# Mutating a nanobody against the F1845 fimbrial protein

The target is the F1845 fimbrial protein, an adhesin of Escherichia coli.

Target sequence: TFQASGTTGITTLTVTEECRVQVGNVTATLARSKLKDDTAIGVIGVTALGCNGLQAALQADPDNYDATNLYMTSRNHDKLNVKLKATDGSSWTYGNGVFYKTEGGNWGGHVGISVDGNQTDKPTGEYTLNLTGGYWTN

Starting nanobody: EVQLVESGGGLVQPGGSLTLSCAASGSVSSILFMAWYRQAPGKKRELVAGINIYGFPNYMDSVKGRFTISRDNAKNSVYLQMNSLRAEDTAVYYCAANTFENFSDLYWGQGTLVTVSS

Modelled complex:
């Protein structure tokens, strides 16, 4: 008879869409006095593979944007306005929490996050922005 | 700091070809993006072609199929192969680059003149 005397192994299969857009993490520290327009916060590595004409896109969490602005958010609901820019001159469009590449297909590069407007009066603390990779359809 | 030196400009007839080169020096390990911009008399400087550190290029519409950008990371150099040149391509061409520490600003070369004329 079978006598259990070992460990359990797990097999995991992740099934995804063919177009996969991976988004890296960024951690940065800036003094409040540096929170001026265009100050670089960091660069996010992005890879879009298997996209075959589909437009790579980054979706912000609902807590990171409103009708007008994209922002990083603190636990106390403070908002630090930011903007995204492809660092390689490729054309991207931003609207309603989505930043997407104008031309479809595979792509690898960095998307920059910078301060949007002078904000040296913001409370100190930890601010976050959550971006999820995907693709854009019209 | 990054310094950029262009070469390869000159006079060429319509339909001709020309290769521009740009060599970077200084803090070259920080470079993310290298590009060629151009400025014709009376016009704003515009991106012609760029290529990122992963080797993905982008082109303005009017040069697609005619111009090819390439990058040699070992030589910290970027090249623009210009084929099927037209009078409208006449401009001063500038090499540009950014860095991951300051991706919103560009370092600029001195420019090299390309004239397409019979």
């Amino acid at each position: 008879t079978f006598q259990a005397s070992g460990t359990t192994g797990i097999t995991t299969l992740t099934v995804t869409e063919e177009c996969r857009v991976q988004v890296g993490n960024v951690t940065a520290t800036l003094a409040r006095s540096k929170l001026k327009d265009d100050t670089a916060i960091g660069v996010i590595g992005v890879t879009a593979l298997g996209c075959n004409g589909l437009q790579a896109a980054l979706q912000a969490d609902p807590d990171n944007y409103d009708a007008t602005n994209l922002y990083m958010t603190s636990r106390n609901h403070d908002k630090l306005n930011v903007k995204l820019k492809a660092t390689d001159g490729s054309s991207w469009t931003y609207g309603n929490g989505v930043f997407y590449k104008t031309e479809g297909g595979n792509w690898g590069g960095h998307v920059g996050i910078s301060v949007d407007g002078n904000q040296t009066d913001k409370p100190t603390g930890e601010y976050t922005l959550n971006l999820t990779g995907g693709y854009w359809t019209n | 700091e990054v310094q950029l030196v262009e070469s390869g400009g000159g006079l060429v007839q319509p339909g001709g070809s020309l290769t521009l080169s740009c060599a970077a020096s200084g803090s070259v390990s920080s470079i993310l993006f290298m590009a060629w911009y151009r400025q014709a008399p009376g016009k704003k400087r515009e991106l012609v072609a760029g290529i990122n550190i992963y080797g993905f290029p982008n082109y303005m519409d009017s040069v697609k199929g005619r111009f090819t950008i390439s990058r040699d990371n070992a030589k910290n150099s970027v090249y623009l192969q210009m084929n099927s040149l037209r009078a409208e391509d006449t401009a001063v061409y500038y090499c540009a680059a950014n860095t991951f520490e300051n991706f919103s600003d560009l370092y600029w070369g001195q420019g090299t003149l390309v004239t397409v004329s019979s």

The site is a patch of strands, including target V43, K85 and H110, bordered by a loop running from T87 to S90. Numbering is sequential along each chain and follows no antibody scheme. Every structure and binding outcome here comes from computation rather than experiment. Each round mutates the current lead, initially the starting nanobody.

## Round 1: N98->S

Binder N98, in CDR3, hydrogen-bonds to the backbone of target T87. Against the current lead, N98->S likely loses heavily on binding. The variant has no reliable pose, so its contacts cannot explain the loss, and blaming the hydrogen bond would be premature.

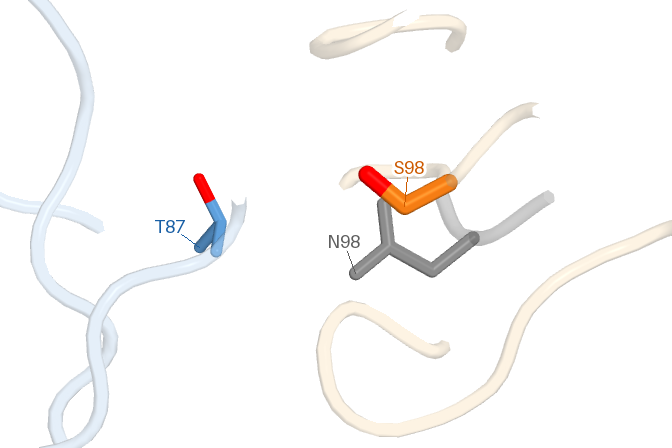
N98->S beside target T87, with the old side chain gray, the new one orange and the target blue. In every panel, a dashed line is a polar contact in that particular model; the text counts only contacts that most of the models share.

## Round 2: F103->M

Binder F103, in CDR3, lies against target A40, V43, T87, G112, I113 and S114. The short version for F103->M: likely much worse binding. No convincing pose emerges. Methionine is hydrophobic too, but a flexible chain probably cannot cover this surface as a flat ring does.

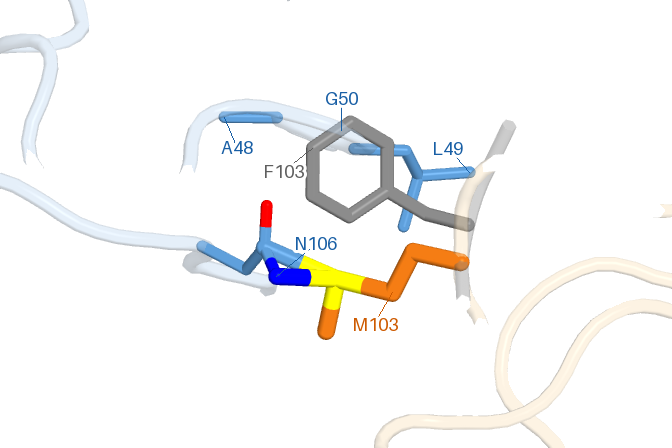
F103->M, with the old binder laid onto the new pose, near target A48, L49, G50 and N106.

## Round 3: F100->V

Binder F100, also in CDR3, rests on target V43. Incorporating F100->V is predicted to boost affinity, and the variant becomes the current lead. Valine still reaches V43, which suggests that a compact side chain supplies the useful contact and is easier to accommodate.

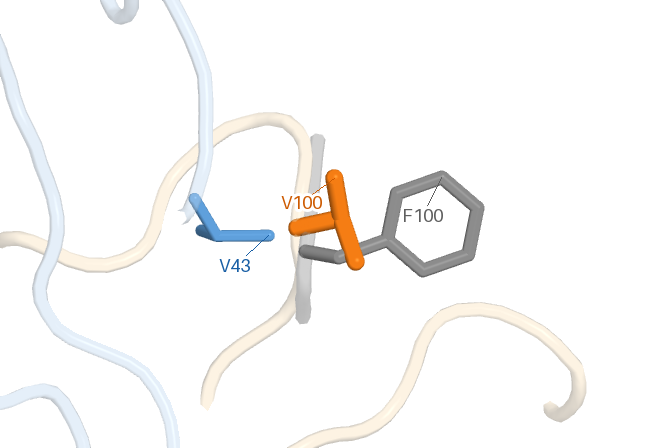
F100->V beside target V43.

## Round 4: L32->N

In CDR1, binder L32 sits against target T87 and H110. The prediction for L32->N is impaired binding, so leucine stays.

Asparagine hydrogen-bonds to both target side chains and the T87 backbone. Binder Y54 gains a hydrogen bond to target H110 but leaves G108, and binder F103 loses target S114. The new bonds may not repay the lost packing and the cost of stripping water from an amide.

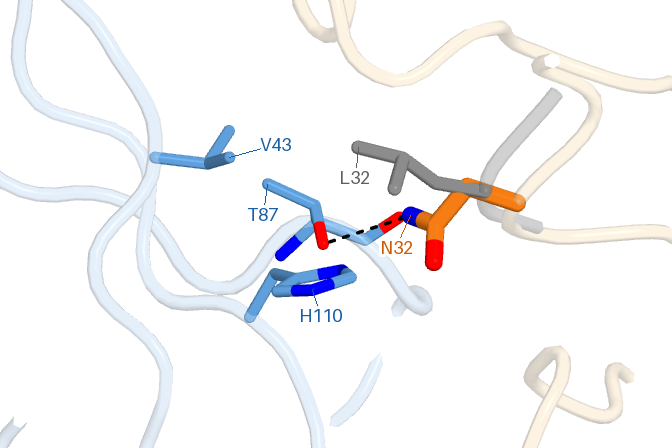
L32->N with target V43, T87 and H110.

## Round 5: N98->A

Alanine removes the amide through which binder N98 bonds to the target T87 backbone. With N98->A, the binder is expected to bind about as well as before, and the lead is unchanged.

Alanine only grazes T87. Meanwhile, binder L32 picks up target V43, binder Y54 reaches target T47, and binder F103 makes a backbone hydrogen bond to target K85. The original bond appears dispensable, perhaps because these contacts compensate.

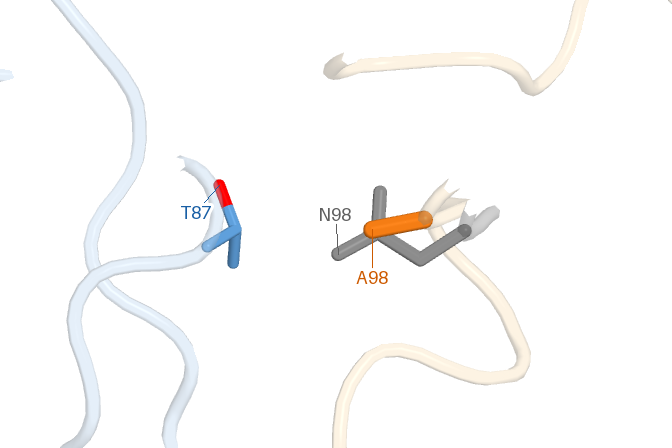
N98->A beside target T87.

## Round 6: N58->R

Binder N58, in CDR2, hydrogen-bonds to the backbone of target D88. When N58->R is introduced, predicted affinity rises, and the mutation is carried forward.

Arginine bonds to the backbone of both D88 and G89 and lies along G89 and S90, although binder F33 loses target T87. Its length and hydrogen-bond donors probably suit the exposed backbone of this loop.

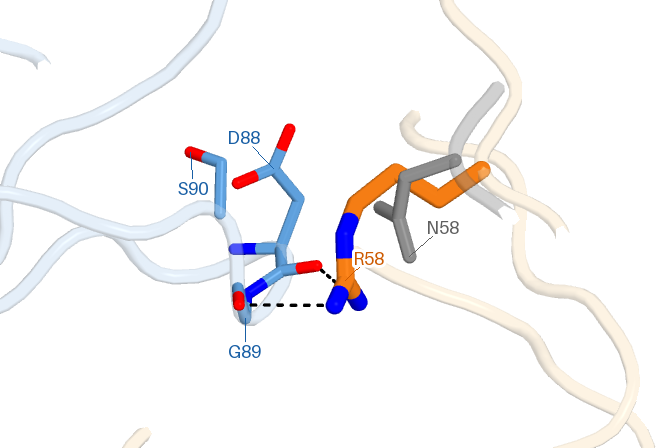
N58->R with target D88, G89 and S90.

## Round 7: I53->H

Binder I53, in CDR2, only brushes target H110. Against the current lead, I53->H likely ties on binding, and isoleucine stays. Histidine finds no lasting partner on the target, consistent with a peripheral position that contributes little.

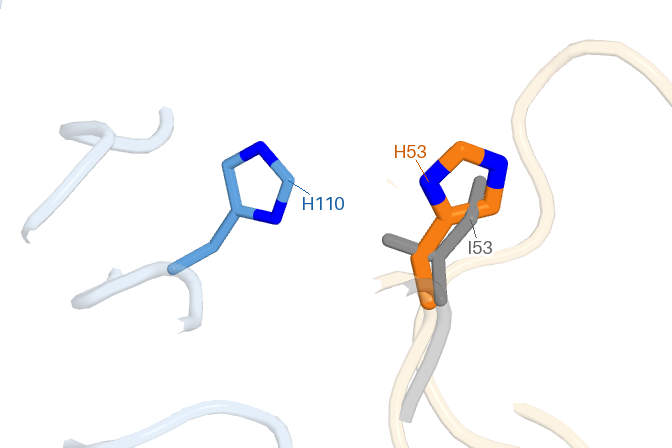
I53->H near target H110.

## Round 8: R58->F

Phenylalanine replaces binder R58, which follows the target loop from D88 to S90. In short, R58->F likely means far worse binding. The complex cannot be placed with confidence. Unlike asparagine or arginine, phenylalanine has no side-chain donor for the loop backbone, a plausible reason for the loss.

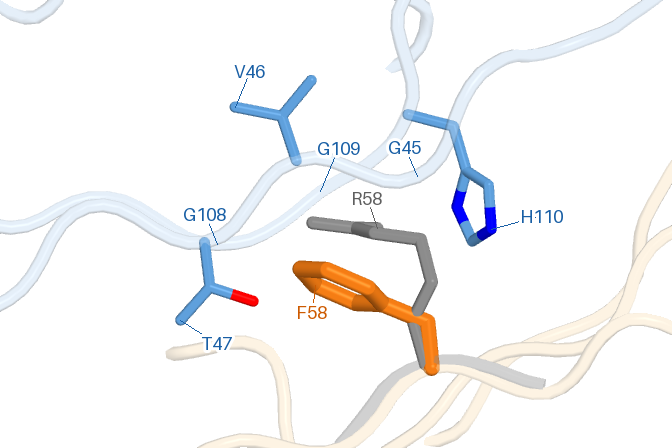
R58->F, with the old binder laid onto the new pose, near target G45 to T47 and G108 to H110.

## Round 9: P57->I

Binder P57, in CDR2, makes no persistent target contact. Incorporating P57->I is not expected to alter affinity appreciably, so proline remains.

Isoleucine does not engage the target either. Binder I53 gains packing against target H110, while binder N52 loses its bond and packing with target D88, and binder R58 its packing with target G89. These shifts apparently have little net effect.

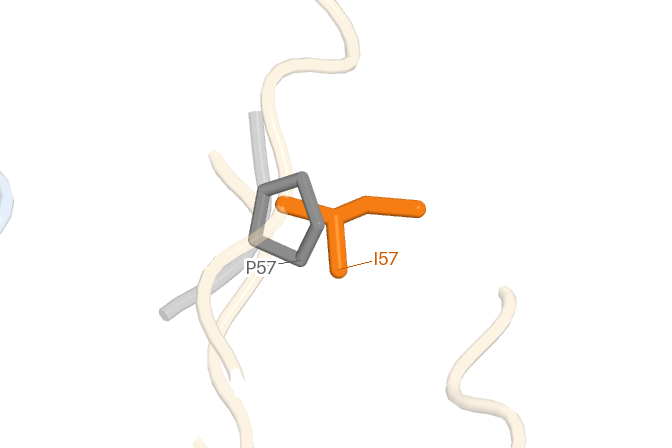
P57->I, with no target residue close enough to draw.

## Round 10: S104->L

Binder S104, in CDR3, makes glancing contact with target K85. The modelled result for S104->L is slightly improved binding, and leucine joins the current lead.

It settles against target D38 and K85. Both are charged, but their side chains also offer methylene groups, and covering those may account for the small gain.

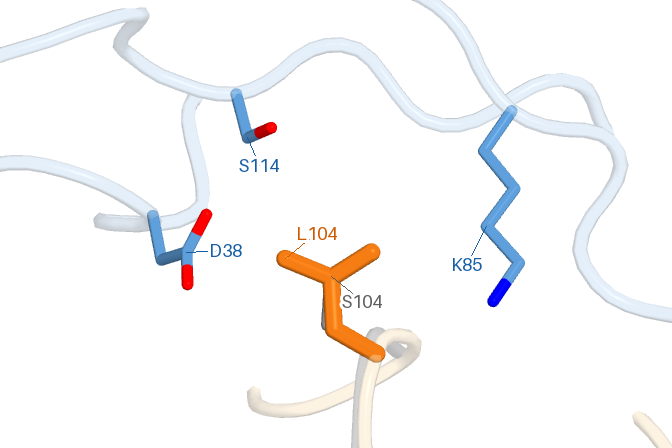
S104->L with target D38, K85 and S114.

## Round 11: N52->Y

Binder N52, in CDR2, nestles against target D88 and hydrogen-bonds to it and to the G108 backbone. As for N52->Y, the binder is predicted to end up binding far worse. There is no trustworthy pose to inspect, but tyrosine is probably too large for the space that asparagine bridges.

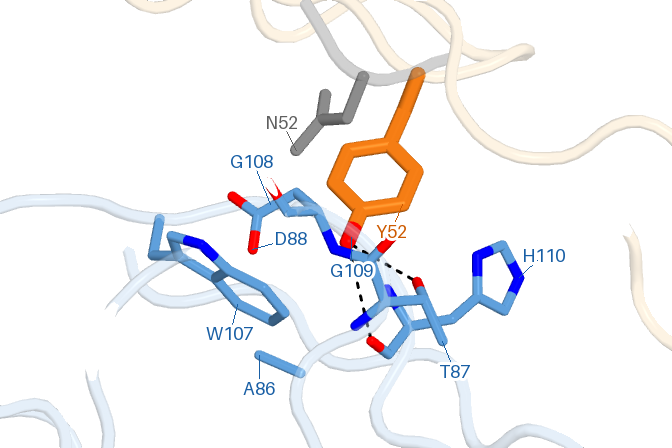
N52->Y with target A86 to D88 and W107 to H110.

## Round 12: N98->H

Histidine puts a ring in place of the binder N98 amide, which bonds to the target T87 backbone. With N98->H in place, computed affinity falls sharply. The pose is poorly defined. Crowding is conceivable, but size alone cannot explain a position that tolerates alanine and not serine.

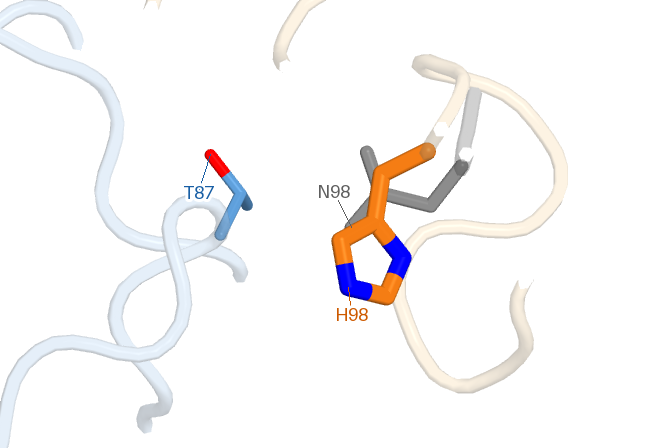
N98->H beside target T87.

## Round 13: Y54->S

Binder Y54, in CDR2, spreads over target T47, G108, G109 and H110. Against the current lead, Y54->S likely ties on binding, and tyrosine is retained.

Serine touches only G108, and binder F103 loses target S114. The ring seems to add less than its footprint suggests, for reasons the contacts do not reveal.

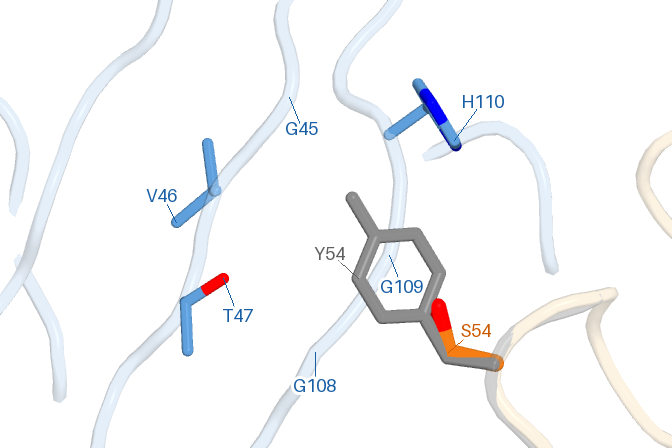
Y54->S with target G45 to T47 and G108 to H110.

## Round 14: F33->H

Binder F33, in CDR1, leans on target D88. The short version for F33->H: likely no real change, so the lead stands. Histidine keeps that contact, though binder R58 loses its bond to the target G89 backbone. Either ring seems adequate here.

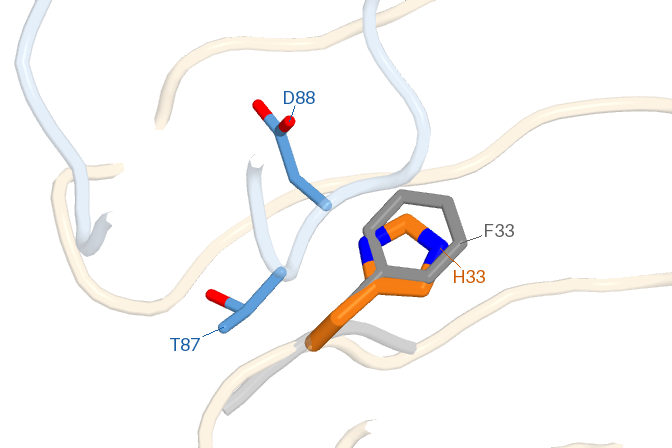
F33->H with target T87 and D88.

## Round 15: L106->F

Binder L106, in CDR3, has no sustained contact with the target. The prediction for L106->F is severely impaired binding, and leucine stays.

Phenylalanine also remains clear of the target. Binder I53 gains target H110, but binder N52 loses its hold on target D88, and binder Y54 leaves target T47. The ring may disturb how CDR3 sits. However, similar shifts accompany the tie for P57->I, so the contacts do not explain a loss this large.

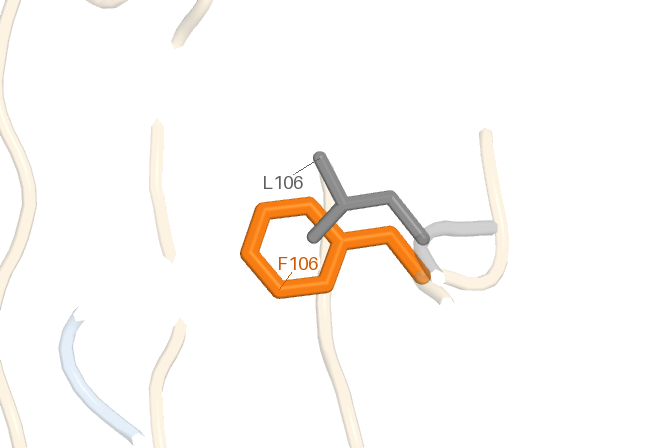
L106->F, with no target residue close enough to draw.

## The resulting design

The best design carries F100->V, N58->R and S104->L. It is predicted to bind far better than the start, with moderate confidence in the modelled interface.

Final sequence: EVQLVESGGGLVQPGGSLTLSCAASGSVSSILFMAWYRQAPGKKRELVAGINIYGFPRYMDSVKGRFTISRDNAKNSVYLQMNSLRAEDTAVYYCAANTVENFLDLYWGQGTLVTVSS

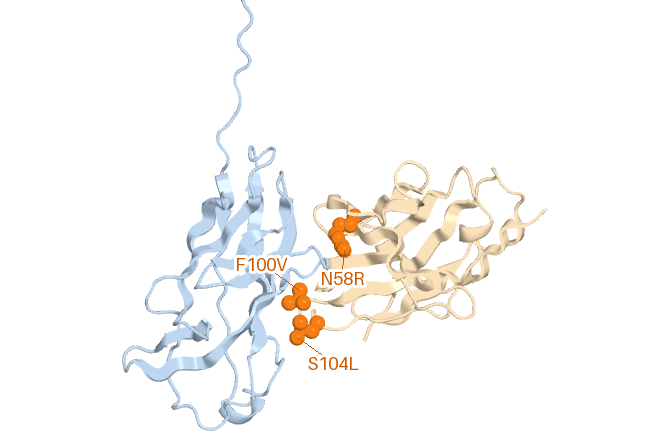
The final complex, with the target pale blue, the binder pale orange and the side chains from F100->V, N58->R and S104->L as orange spheres.

## What this target wants

The predictions favor a hydrophobic CDR3 paired with a hydrogen-bonding CDR2. In CDR3, that means aromatic F103 over the patch around target V43 and I113, compact V100 against V43 and, for a slight gain, L104 against D38 and K85. In CDR2, it means a small amide, N52, between target D88 and G108, and a long donor, R58, along the D88 to S90 loop. In CDR1, nonpolar L32 is preferred to asparagine against target T87 and H110.

Binder positions 33, 53, 54 and 57 tolerate the substitutions tried, without predicted benefit. Position 98 accepts asparagine or alanine, but not serine or histidine. The predictions also argue against methionine at 103, tyrosine at 52 and phenylalanine at 58 or 106, even though 106 lies outside the contact surface.